Mutating an antibody against Arabidopsis MTERF1

The target is MTERF1 (MTEF1), a chloroplast protein of the transcription termination factor family from Arabidopsis thaliana. The antibody is modelled against a mostly helical site that mixes leucines, small polar side chains and charged groups.

Target sequence: AGETSDTGILFREKLIYLQDLNVDPHKALRVNPSLRSAPISSVVSVETLLSSTGLSRPAVGRILDMFPDLLTSDPESEILPVLRFLSNEISISEQDIPKSISRCPRLLISSVDYQLRPALTFLKTLGFVGRDTITSRNTVLLVSNVERTLIPKIEYLEEGLGFTREEVAKMVVRSPALLTYSVDNNLVPKVEFFIEEMRGDVKELKRFPQYFSFSLERKIKPRHRLLKEHGILMPLSEMLKVSDGQFNHWLLELRLRSAERR

Starting antibody variable domains: VH: QVQLVESGGGVVRPGRSLRLSCAASGFTFDNYGINWVRQAPGKGLEWVAIISWDGSNKYYRDSVKGRFTISRDDSKNTLYLQMNSLRTEDTAVYYCARHPYIWSGYKTFGMDVWGLGTTVTVSS VL: DIVMTQSPLSLSVTPGEPASISCRSSQSLLYSNGYNWLDWYLQKPGHSPQLLIYWGSYRASGVPDRFSGSGSGTEYTLKISRVEAEDVGVYYCMQALQTPFTFGQGTKLEIK

Predicted structure:
Amino acid sequence: AGETSDTGILFREKLIYLQDLNVDPHKALRVNPSLRSAPISSVVSVETLLSSTGLSRPAVGRILDMFPDLLTSDPESEILPVLRFLSNEISISEQDIPKSISRCPRLLISSVDYQLRPALTFLKTLGFVGRDTITSRNTVLLVSNVERTLIPKIEYLEEGLGFTREEVAKMVVRSPALLTYSVDNNLVPKVEFFIEEMRGDVKELKRFPQYFSFSLERKIKPRHRLLKEHGILMPLSEMLKVSDGQFNHWLLELRLRSAERR
Amino acid sequence: QVQLVESGGGVVRPGRSLRLSCAASGFTFDNYGINWVRQAPGKGLEWVAIISWDGSNKYYRDSVKGRFTISRDDSKNTLYLQMNSLRTEDTAVYYCARHPYIWSGYKTFGMDVWGLGTTVTVSS
Amino acid sequence: DIVMTQSPLSLSVTPGEPASISCRSSQSLLYSNGYNWLDWYLQKPGHSPQLLIYWGSYRASGVPDRFSGSGSGTEYTLKISRVEAEDVGVYYCMQALQTPFTFGQGTKLEIK
């Protein structure tokens, strides 16, 4: 038996505790019905473990509000293994652990054996090793499923760009954010626009993979239209890496130089 | 049940050595950092040393540094304190005490389980 | 070393009445994550110490709610709202912010 299930008074104490952490009790109970019967001491033990990493109480509250299933997790069997994985297998320093968790709270609900380690193993085959290994800044890659998410993104880049697996691997190692973009909503439309409308050379995407980080509608298309209207060719990096003000300034300079040649 | 049991105390002359043991049961020993805390007769509590959960970090109070060595054997669920060059001021009851969820050997939020203590008397 | 100073060092209380023990540290125990790294322990006569409060105000498992901790930075207080006979013993505060961890001198609580 152990601790008894919740009574009216003990349940109210749990709700007050959650409110003090800025965890929405209605949402938490809807997402995690087991929370209703969980002893408050078990819930507090989760806060205690997370705080021991150096996370602030507001950060702990935000994480628990985002993932209410954590409120009934066993700290030693379900959360601590993730922390040990980050420390021992990724070699994230003690002071960087809370930063890594804050950047990717989903790590805490991920299986080490079925998600994190397989992802790490796969990323190593792409070249995330040595000086290019996974760090506290890109642990988000570890929460992506290998078969359902990572492999399809790599395969699309091969197919859409016409590069070998090795070439795509080098691209993603240099620009890991590529593995975080949606195939259907980001990669496909941007590759199609680059090839079909911009008549671009795919080798330029290899040199400037940051192309995929810019808004197609708000930046890529408008700037391409302006350059086309004025008959100007500009490298992608000069076209996209700069503010609207700097882009317009450079466009004006190029137009003036063209006029001076006449 | 969660339990820590110390042993190895005794009466020794100054300059001699003793090895204290702390046997753990009822919990996953290698998830915890463990301390030694001592209490001289009629006096308050005095922290002596801590070892991290994986044994990689060890810290000591200055008065025992170089003379005492804390260690752990996770296969035996046992903590040790090797006390060399003992002095009369080392006379105390020695407790082992665990810290829950120790991420590093010095960051802690409470010693939640204590042993019963073992007495070390250093006299001529 | 962080010096911990308790006041009073001895306290005699009638059963059912409140008690209050102060602890001052020579430097702030507030860590950058917003938690105060201050513990309270009780050592009953003939027994090992037991944890009452951690992080200044969090009650350890099994500790009655008549015990409460408060304070921040350099000043901390342990309060017992209604003292019972079983509360007799010596109370220690301890800083757990940095090694060497250090205890206060202790406060002996007795029943009148």
């Amino acid at each position: 038996a152990g601790e008894t299930s919740d009574t009216g008074i003990l349940f109210r104490e749990k709700l007050i505790y959650l409110q003090d952490l800025n965890v929405d009790p209605h949402k938490a109970l809807r997402v995690n019905p087991s929370l209703r019967s969980a002893p408050i001491s078990s819930v507090v033990s989760v806060e205690t473990l997370l705080s021991s990493t150096g996370l602030s109480r507001p950060a702990v509250g935000r994480i628990l509000d985002m993932f209410p299933d954590l409120l009934t997790s066993d700290p030693e069997s379900e959360i601590l293994p993730v922390l040990r994985f980050l420390s021992n297998e990724i070699s994230i320093s003690e002071q960087d652990i809370p930063k890594s968790i804050s950047r990717c709270p989903r790590l805490l609900i991920s299986s080490v054996d079925y998600q994190l380690r397989p992802a790490l193993t796969f990323l190593k085959t792409l070249g995330f090793v040595g000086r290019d290994t996974i760090t506290s800044r890109n642990t988000v890659l570890l929460v992506s499923n290998v078969e359902r998410t990572l492999i399809p993104k790599i395969e699309y880049l091969e197919e859409g760009l016409g590069f070998t697996r090795e070439e795509v691997a080098k691209m993603v190692v240099r620009s890991p954010a590529l593995l975080t973009y949606s195939v259907d909503n980001n990669l496909v439309p941007k590759v199609e626009f680059f090839i079909e409308e911009m008549r671009g050379d795919v080798k330029e995407l290899k040199r400037f993979p940051q192309y995929f980080s810019f808004s197609l509608e708000r930046k890529i298309k408008p700037r391409h239209r302006l350059l086309k209207e004025h008959g100007i060719l500009m490298p992608l990096s000069e076209m996209l890496k700069v503010s609207d003000g700097q882009f317009n300034h450079w466009l004006l300079e190029l137009r003036l130089r063209s006029a001076e040649r006449r | 049940q969660v339990q820590l049991v110390e042993s190895g105390g005794g009466v020794v002359r100054p300059g001699r050595s003793l090895r204290l043991s702390c046997a753990a049961s009822g919990f996953t020993f290698d998830n915890y950092g463990i301390n030694w805390v001592r209490q001289a007769p009629g006096k308050g509590l005095e922290w002596v040393a801590i070892i991290s959960w994986d044994g990689s970090n060890k810290y000591y109070r200055d008065s025992v540094k170089g003379r005492f060595t804390i260690s752990r054997d996770d296969s035996k669920n046992t903590l040790y304190l090797q006390m060399n060059s003992l002095r009369t001021e080392d006379t105390a009851v020695y407790y082992c005490a665990r810290h829950p969820y120790i991420w590093s050997g010095y960051k802690t939020f409470g010693m939640d389980v204590w042993g019963l203590g073992t007495t070390v008397t250093v006299s001529s | 070393d962080i010096v911990m100073t308790q006041s009073p060092l001895s306290l005699s209380v009638t059963p059912g009445e409140p008690a209050s023990i102060s602890c001052r540290s020579s430097q702030s125990l507030l860590y950058s994550n917003g938690y105060n790294w201050l513990d309270w322990y009780l050592q009953k006569p003939g027994h090992s110490p037991q944890l009452l409060i951690y992080w200044g105000s969090y009650r350890a498992s099994g500790v009655p709610d008549r015990f409460s901790g408060s304070g921040s930075g350099t000043e901390y207080t342990l309060k017992i709202s209604r003292v019972e006979a079983e509360d007799v013993g010596v109370y220690y505060c301890m800083q757990a912010l940095q090694t060497p961890f250090t205890f206060g001198q202790g406060t002996k609580l007795e029943i009148k």

All structures and binding effects here are computed rather than measured, however plausible they look. Numbering runs sequentially along each chain. Antibody residues are marked heavy or light, and the others belong to the target. Each design mutates the template, the best design so far.

At the start, heavy Tyr101 and Trp103, in the CDR-H3 loop, cover nonpolar patches around target Leu49 and Leu83. CDR-H1 reaches Glu76, Leu80 and Arg84, while light-chain aromatics line the helix carrying Glu47, Thr48 and Ser51.

Design 1, heavy N31H + heavy K107R + light W37Y, is strongly disfavored by the calculation. In the template, heavy Asn31 of CDR-H1 rests against Leu80 and hydrogen bonds to Arg84, while the other two residues have no lasting contact. The mutant cannot be placed reliably on the target. A larger histidine may fit poorly beside Arg84, but this combination cannot single it out.

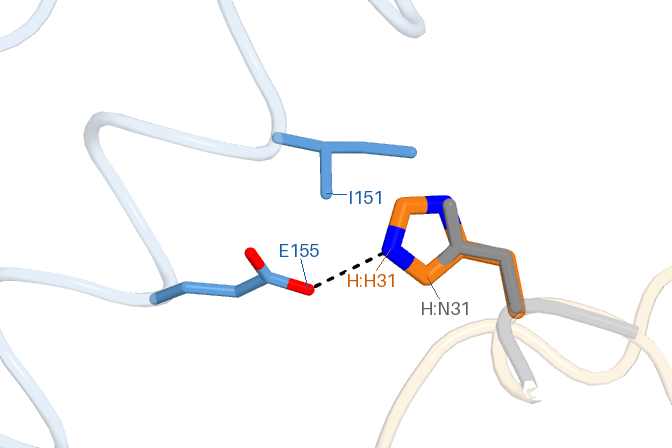
Heavy N31H near target Ile151 and Glu155, with the old antibody superimposed on the new pose, the old side chain gray, the new one orange and target residues blue. In every panel, a dashed line is a polar contact in that particular model; the text goes by what most predictions agree on, which may be fewer bonds.

Design 2, heavy S56Y + heavy K107R + light W37Y, leaves predicted affinity about unchanged. These positions, in CDR-H2, CDR-H3 and CDR-L1, do not consistently touch the target before or after. Contacts appear elsewhere, including a hydrogen bond from heavy Asn31 to Glu76, without a net benefit. Since the two mutations shared with design 1 are tolerated here, suspicion for that loss falls on heavy N31H.

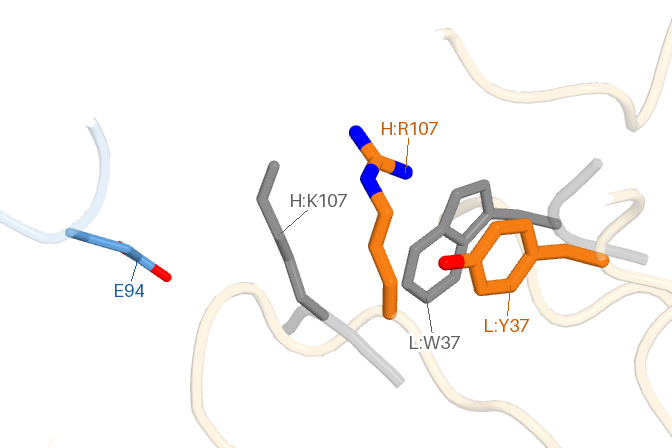
Heavy K107R + light W37Y, shown with target Glu94.

Design 3 combines light N33T + light Y58K, and predicted affinity decreases sharply. Light Asn33 in CDR-L1 normally hydrogen bonds to the Ser51 backbone, and light Tyr58 in CDR-L2 to Glu47 and Arg57. No dependable binding geometry emerges for the mutant. Threonine may lack the reach of the amide, and lysine gives up a ring while bringing positive charge near Arg57. Either could be responsible.

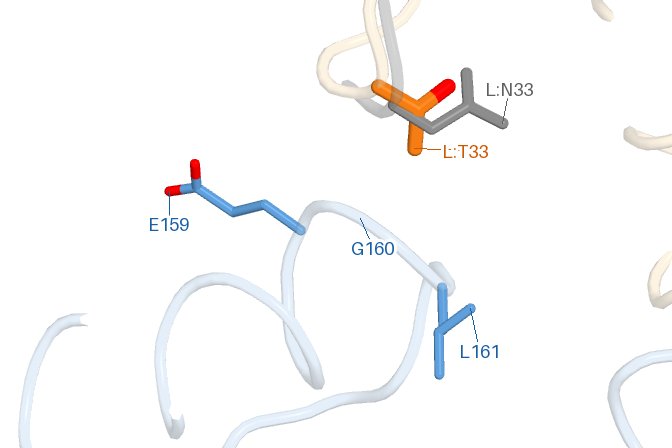
Light N33T near target Glu159, Gly160 and Leu161, with the old antibody superimposed on the new pose.

Design 4, heavy I50Y + heavy K107R + light W37Y, is expected to help slightly and becomes the template. Heavy position 50 lies in CDR-H2 and, like the other two, has no persistent target contact with either side chain. Light Asn33 gains a backbone hydrogen bond with the Arg57 backbone, but it also does so in design 2, so the contacts leave the gain unexplained.

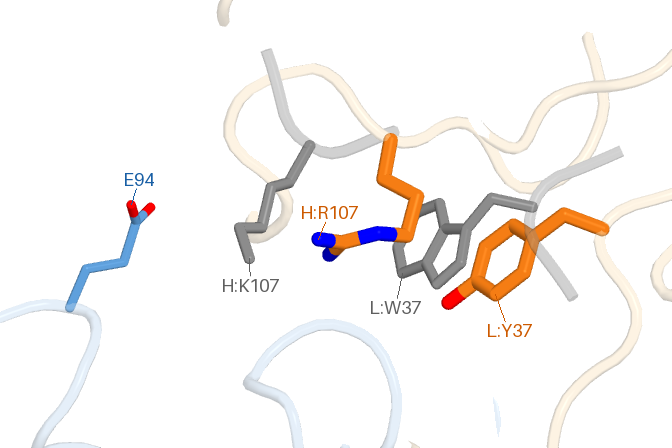
Heavy K107R + light W37Y in design 4, with target Glu94.

Design 5, heavy I102T + heavy Y106K, is much less likely to bind, by the model. Neither CDR-H3 residue steadily engages the target in the template, yet the mutant has no trustworthy pose. The contacts do not explain this, although replacing two bulky side chains together might alter the loop's shape.

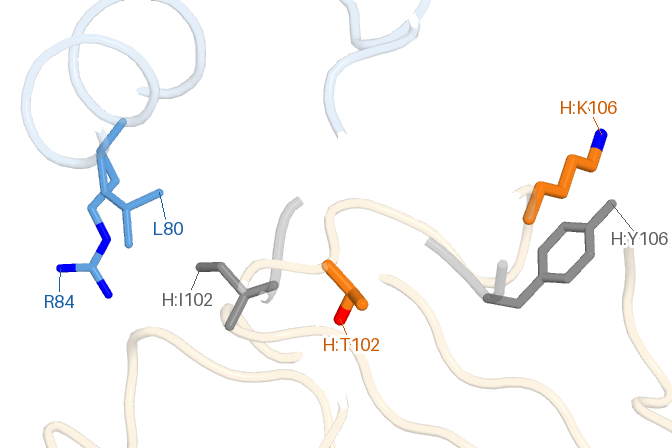
Heavy I102T + heavy Y106K, with target Leu80 and Arg84.

Design 6, heavy Y101W + heavy V113I, is computed to be neutral. Both mutations lie in CDR-H3. Heavy Tyr101 lies against Ser45, Thr48, Leu49 and Pro75. The broader tryptophan keeps Leu49, reaches Leu80 and Arg84, and hydrogen bonds through its backbone to Ser52. Heavy position 113 stays out of the interface. One set of contacts seems to be exchanged for another of similar worth, and the template stays.

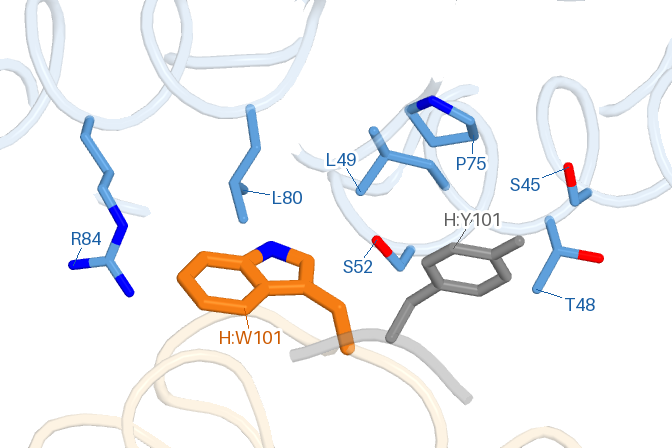
Heavy Y101W among target Ser45, Thr48, Leu49, Ser52, Pro75, Leu80 and Arg84.

Design 7, heavy N31Y alone, is expected to hurt badly. The template's asparagine contacts Leu80 and hydrogen bonds to Arg84, whereas the tyrosine version yields no reliable complex. This time the position is isolated. Together with design 1, the result suggests that this spot suits a compact amide and accommodates rings poorly.

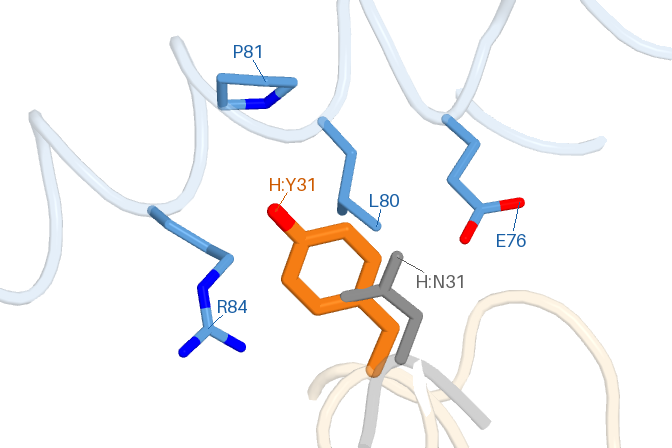
Heavy N31Y, with target Glu76, Leu80, Pro81 and Arg84.

With design 8, heavy Y101W + heavy S104T + heavy Y106K, predicted affinity increases, and all three CDR-H3 mutations enter the template. Heavy Trp101 keeps Leu49 and trades Ser45, Thr48 and Pro75 for Leu80, a sensible match of a large ring to two leucines. Heavy Thr104 grazes Ser52, as the serine does, and also Glu94. Heavy position 106 still has no regular partner, while light Asn33 regains its hydrogen bond to the Ser51 backbone. Heavy Y101W has already appeared in a neutral design and heavy Y106K in a strongly disfavored one, so the credit belongs to the combination.

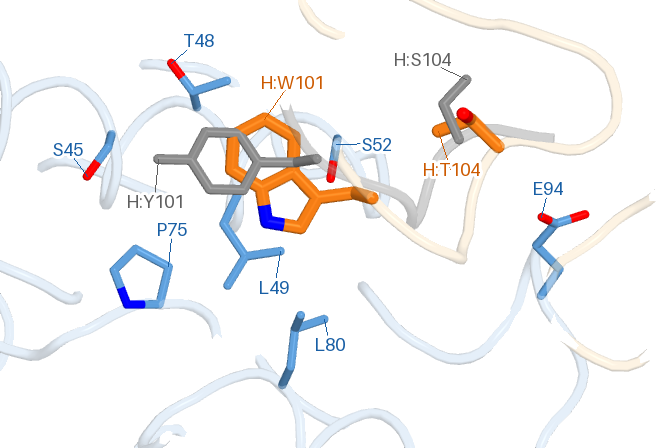
Heavy Y101W + heavy S104T, with target Ser45, Thr48, Leu49, Ser52, Pro75, Leu80 and Glu94.

Design 9, heavy W101Y + heavy W103I, is computed to be unfavorable. The restored heavy Tyr101 touches Thr48, Leu49, Pro75 and Glu76 but leaves Leu80. Where heavy Trp103 spans Thr53, Leu83, Ser87 and Ile97, isoleucine only brushes Ser52. Hydrogen bonds elsewhere are both gained and lost. A branched aliphatic side chain is plausibly too small to cover this patch, though the reversion may share the blame.

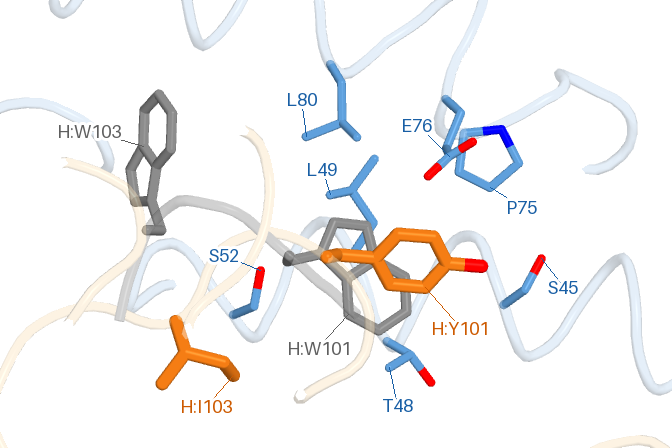
Heavy W101Y + heavy W103I, with target Ser45, Thr48, Leu49, Ser52, Pro75, Glu76 and Leu80.

Design 10, heavy M111F, makes little difference to predicted binding. Neither side chain at this CDR-H3 position holds a target contact, which may be why one hydrophobic residue can stand in for the other. Heavy Trp103 picks up Ser52, but the mutation is not kept.

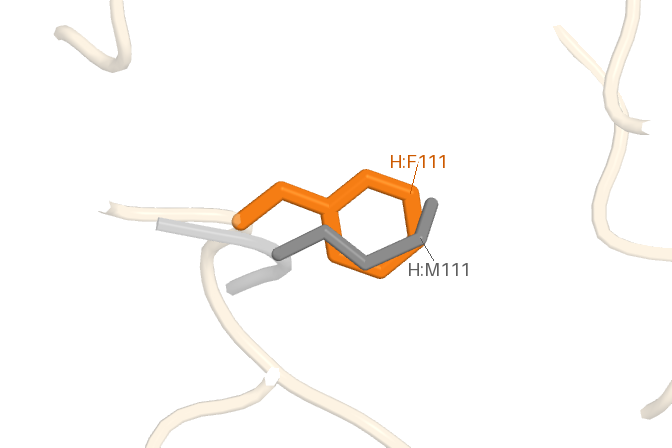
Heavy M111F, with no target residue near enough to draw.

Design 11, heavy I102T + heavy W103F + light A60F, is neither favored nor disfavored by the calculation. Heavy Phe103 covers the same residues as the tryptophan, suggesting that a smaller ring suffices. Heavy Thr102 gains a backbone hydrogen bond to Arg84 as heavy Asp30 loses one, and heavy Trp101 exchanges Leu49 for Glu76. Light position 60, in CDR-L2, remains outside the interface. The template is unchanged, but heavy I102T, part of design 5, proves tolerable in this setting.

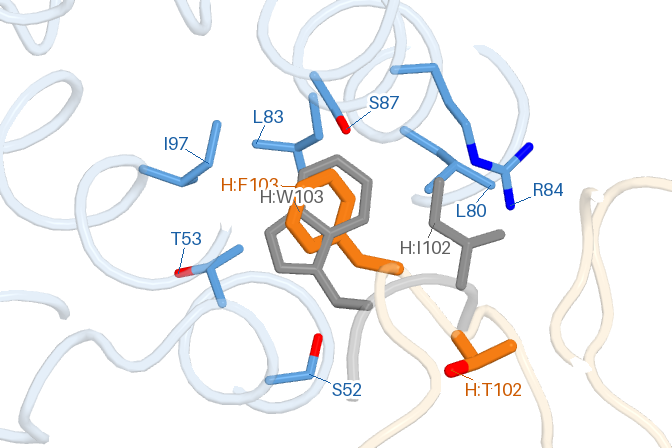
Heavy W103F + heavy I102T, with target Ser52, Thr53, Leu80, Leu83, Arg84, Ser87 and Ile97.

Design 12, heavy K58I + heavy W103F + light G56A, is slightly favored by the calculation and becomes the template. Heavy Phe103 retains Leu83 and Ser87 while releasing Thr53 and Ile97. Heavy position 58 in CDR-H2 and light position 56 in CDR-L2 have no stable target contact before or after. The contacts do not account for the gain, and no single mutation can claim it.

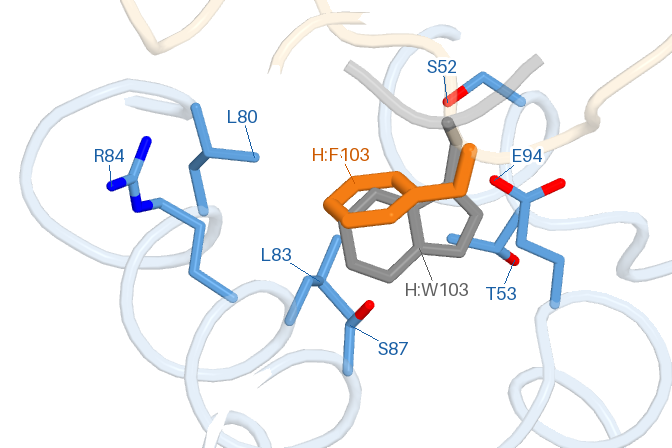
Heavy W103F among target Ser52, Thr53, Leu80, Leu83, Arg84, Ser87 and Glu94.

In design 13, heavy N57S, predicted affinity probably decreases. Both side chains at this CDR-H2 position merely skim Glu94, so any effect seems indirect. Heavy Trp101 and Thr104 gain hydrogen bonds to target Glu76 and Glu94, but heavy Tyr32, Trp101 and Phe103 lose their packing against target Glu76, Leu49 and Ser87, respectively. The new polar contacts may not repay the lost ring packing.

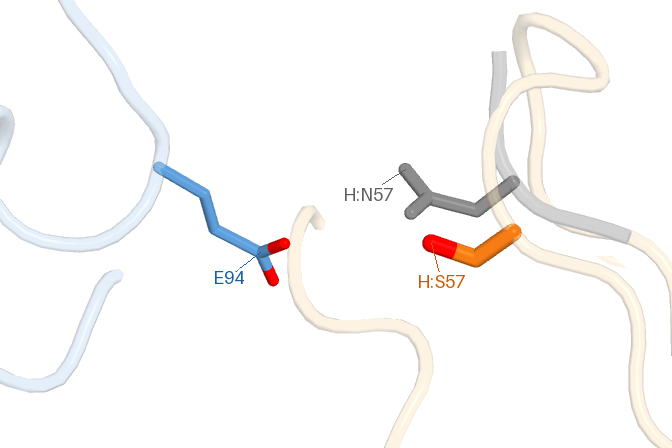
Heavy N57S beside target Glu94.

Design 14, heavy D54N + heavy I102T + heavy G110A, is expected neither to help nor to hurt. In CDR-H2, heavy Asn54 turns a glancing contact with Asn88 into a hydrogen bond. In CDR-H3, heavy Thr102 just reaches Ser52, and heavy position 110 remains unengaged. Among other shifts, heavy Trp101 loses Leu49 and heavy Phe103 loses Leu83, perhaps cancelling the benefit. The mutations are not carried forward.

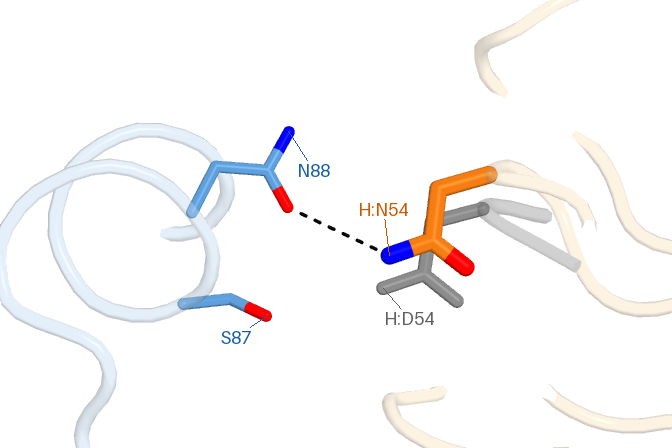
Heavy D54N, with target Ser87 and Asn88.

Design 15, light A60F alone, is about as likely to bind as the template, by the model. Neither residue at this CDR-L2 position keeps hold of the target. A salt bridge forms between heavy Lys106 and target Glu94 while the one between heavy Asp30 and target Arg84 disappears, apparently an even trade.

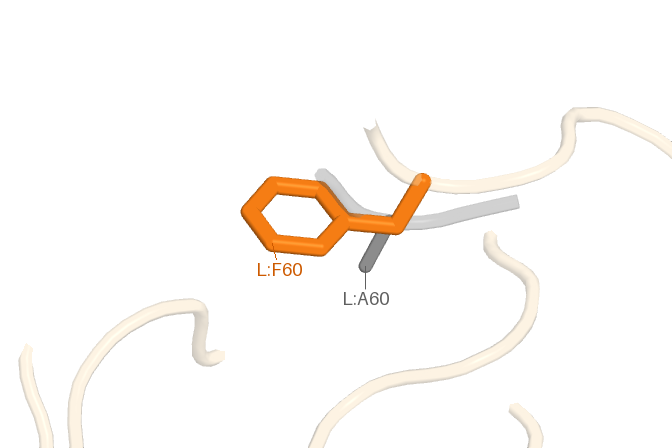
Light A60F, with no target residue close enough to show.

The best design overall is design 12, carrying heavy I50Y + K58I + Y101W + W103F + S104T + Y106K + K107R and light W37Y + G56A. It is computed to be far more favorable than the starting antibody, with moderate confidence in the modelled interface.

Final sequence: VH: QVQLVESGGGVVRPGRSLRLSCAASGFTFDNYGINWVRQAPGKGLEWVAYISWDGSNIYYRDSVKGRFTISRDDSKNTLYLQMNSLRTEDTAVYYCARHPWIFTGKRTFGMDVWGLGTTVTVSS VL: DIVMTQSPLSLSVTPGEPASISCRSSQSLLYSNGYNYLDWYLQKPGHSPQLLIYWASYRASGVPDRFSGSGSGTEYTLKISRVEAEDVGVYYCMQALQTPFTFGQGTKLEIK

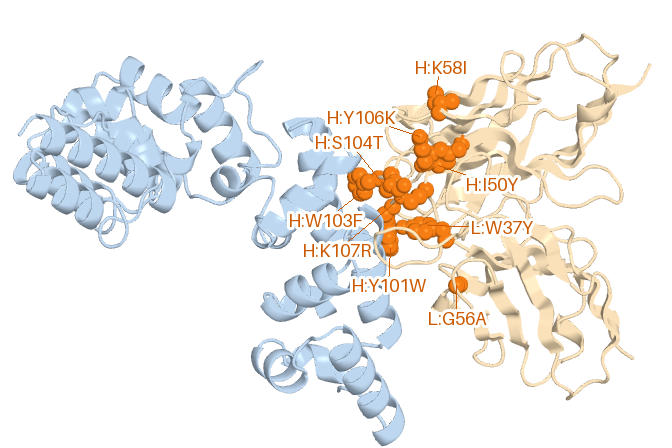
The final complex, with the target pale blue, the antibody pale orange and side chains that differ from the start as orange spheres.

Against this target, the predictions favor aromatic CDR-H3 side chains laid across the helices: heavy Trp101 on Leu49, Pro75, Glu76 and Leu80, heavy Phe103 (or tryptophan) on Leu83 and Ser87, and heavy Phe109 on Thr48 and Ser52. Beside them they favor a compact heavy Asn31, hydrogen bonding to Glu76 and Arg84. Heavy Asp30 and Trp53 also engage target Arg84, and heavy Tyr32 meets Glu76. Light Asn33, Tyr35, Tyr54, Trp55 and Tyr58 supply hydrogen bonds and ring surfaces around target Glu47, Thr48, Ser51 and Arg57. Many of these positions are never mutated, so their roles rest on modelled contacts alone.

The predictions argue against a ring at heavy position 31, against the pairs light N33T + Y58K, heavy W101Y + W103I and, in its earlier setting, heavy I102T + Y106K, and probably against heavy N57S. They give little reward for extra hydrogen bonds that come with lost leucine packing. They favor keeping the aromatic core and its polar neighbors while judging mutations around them in combination.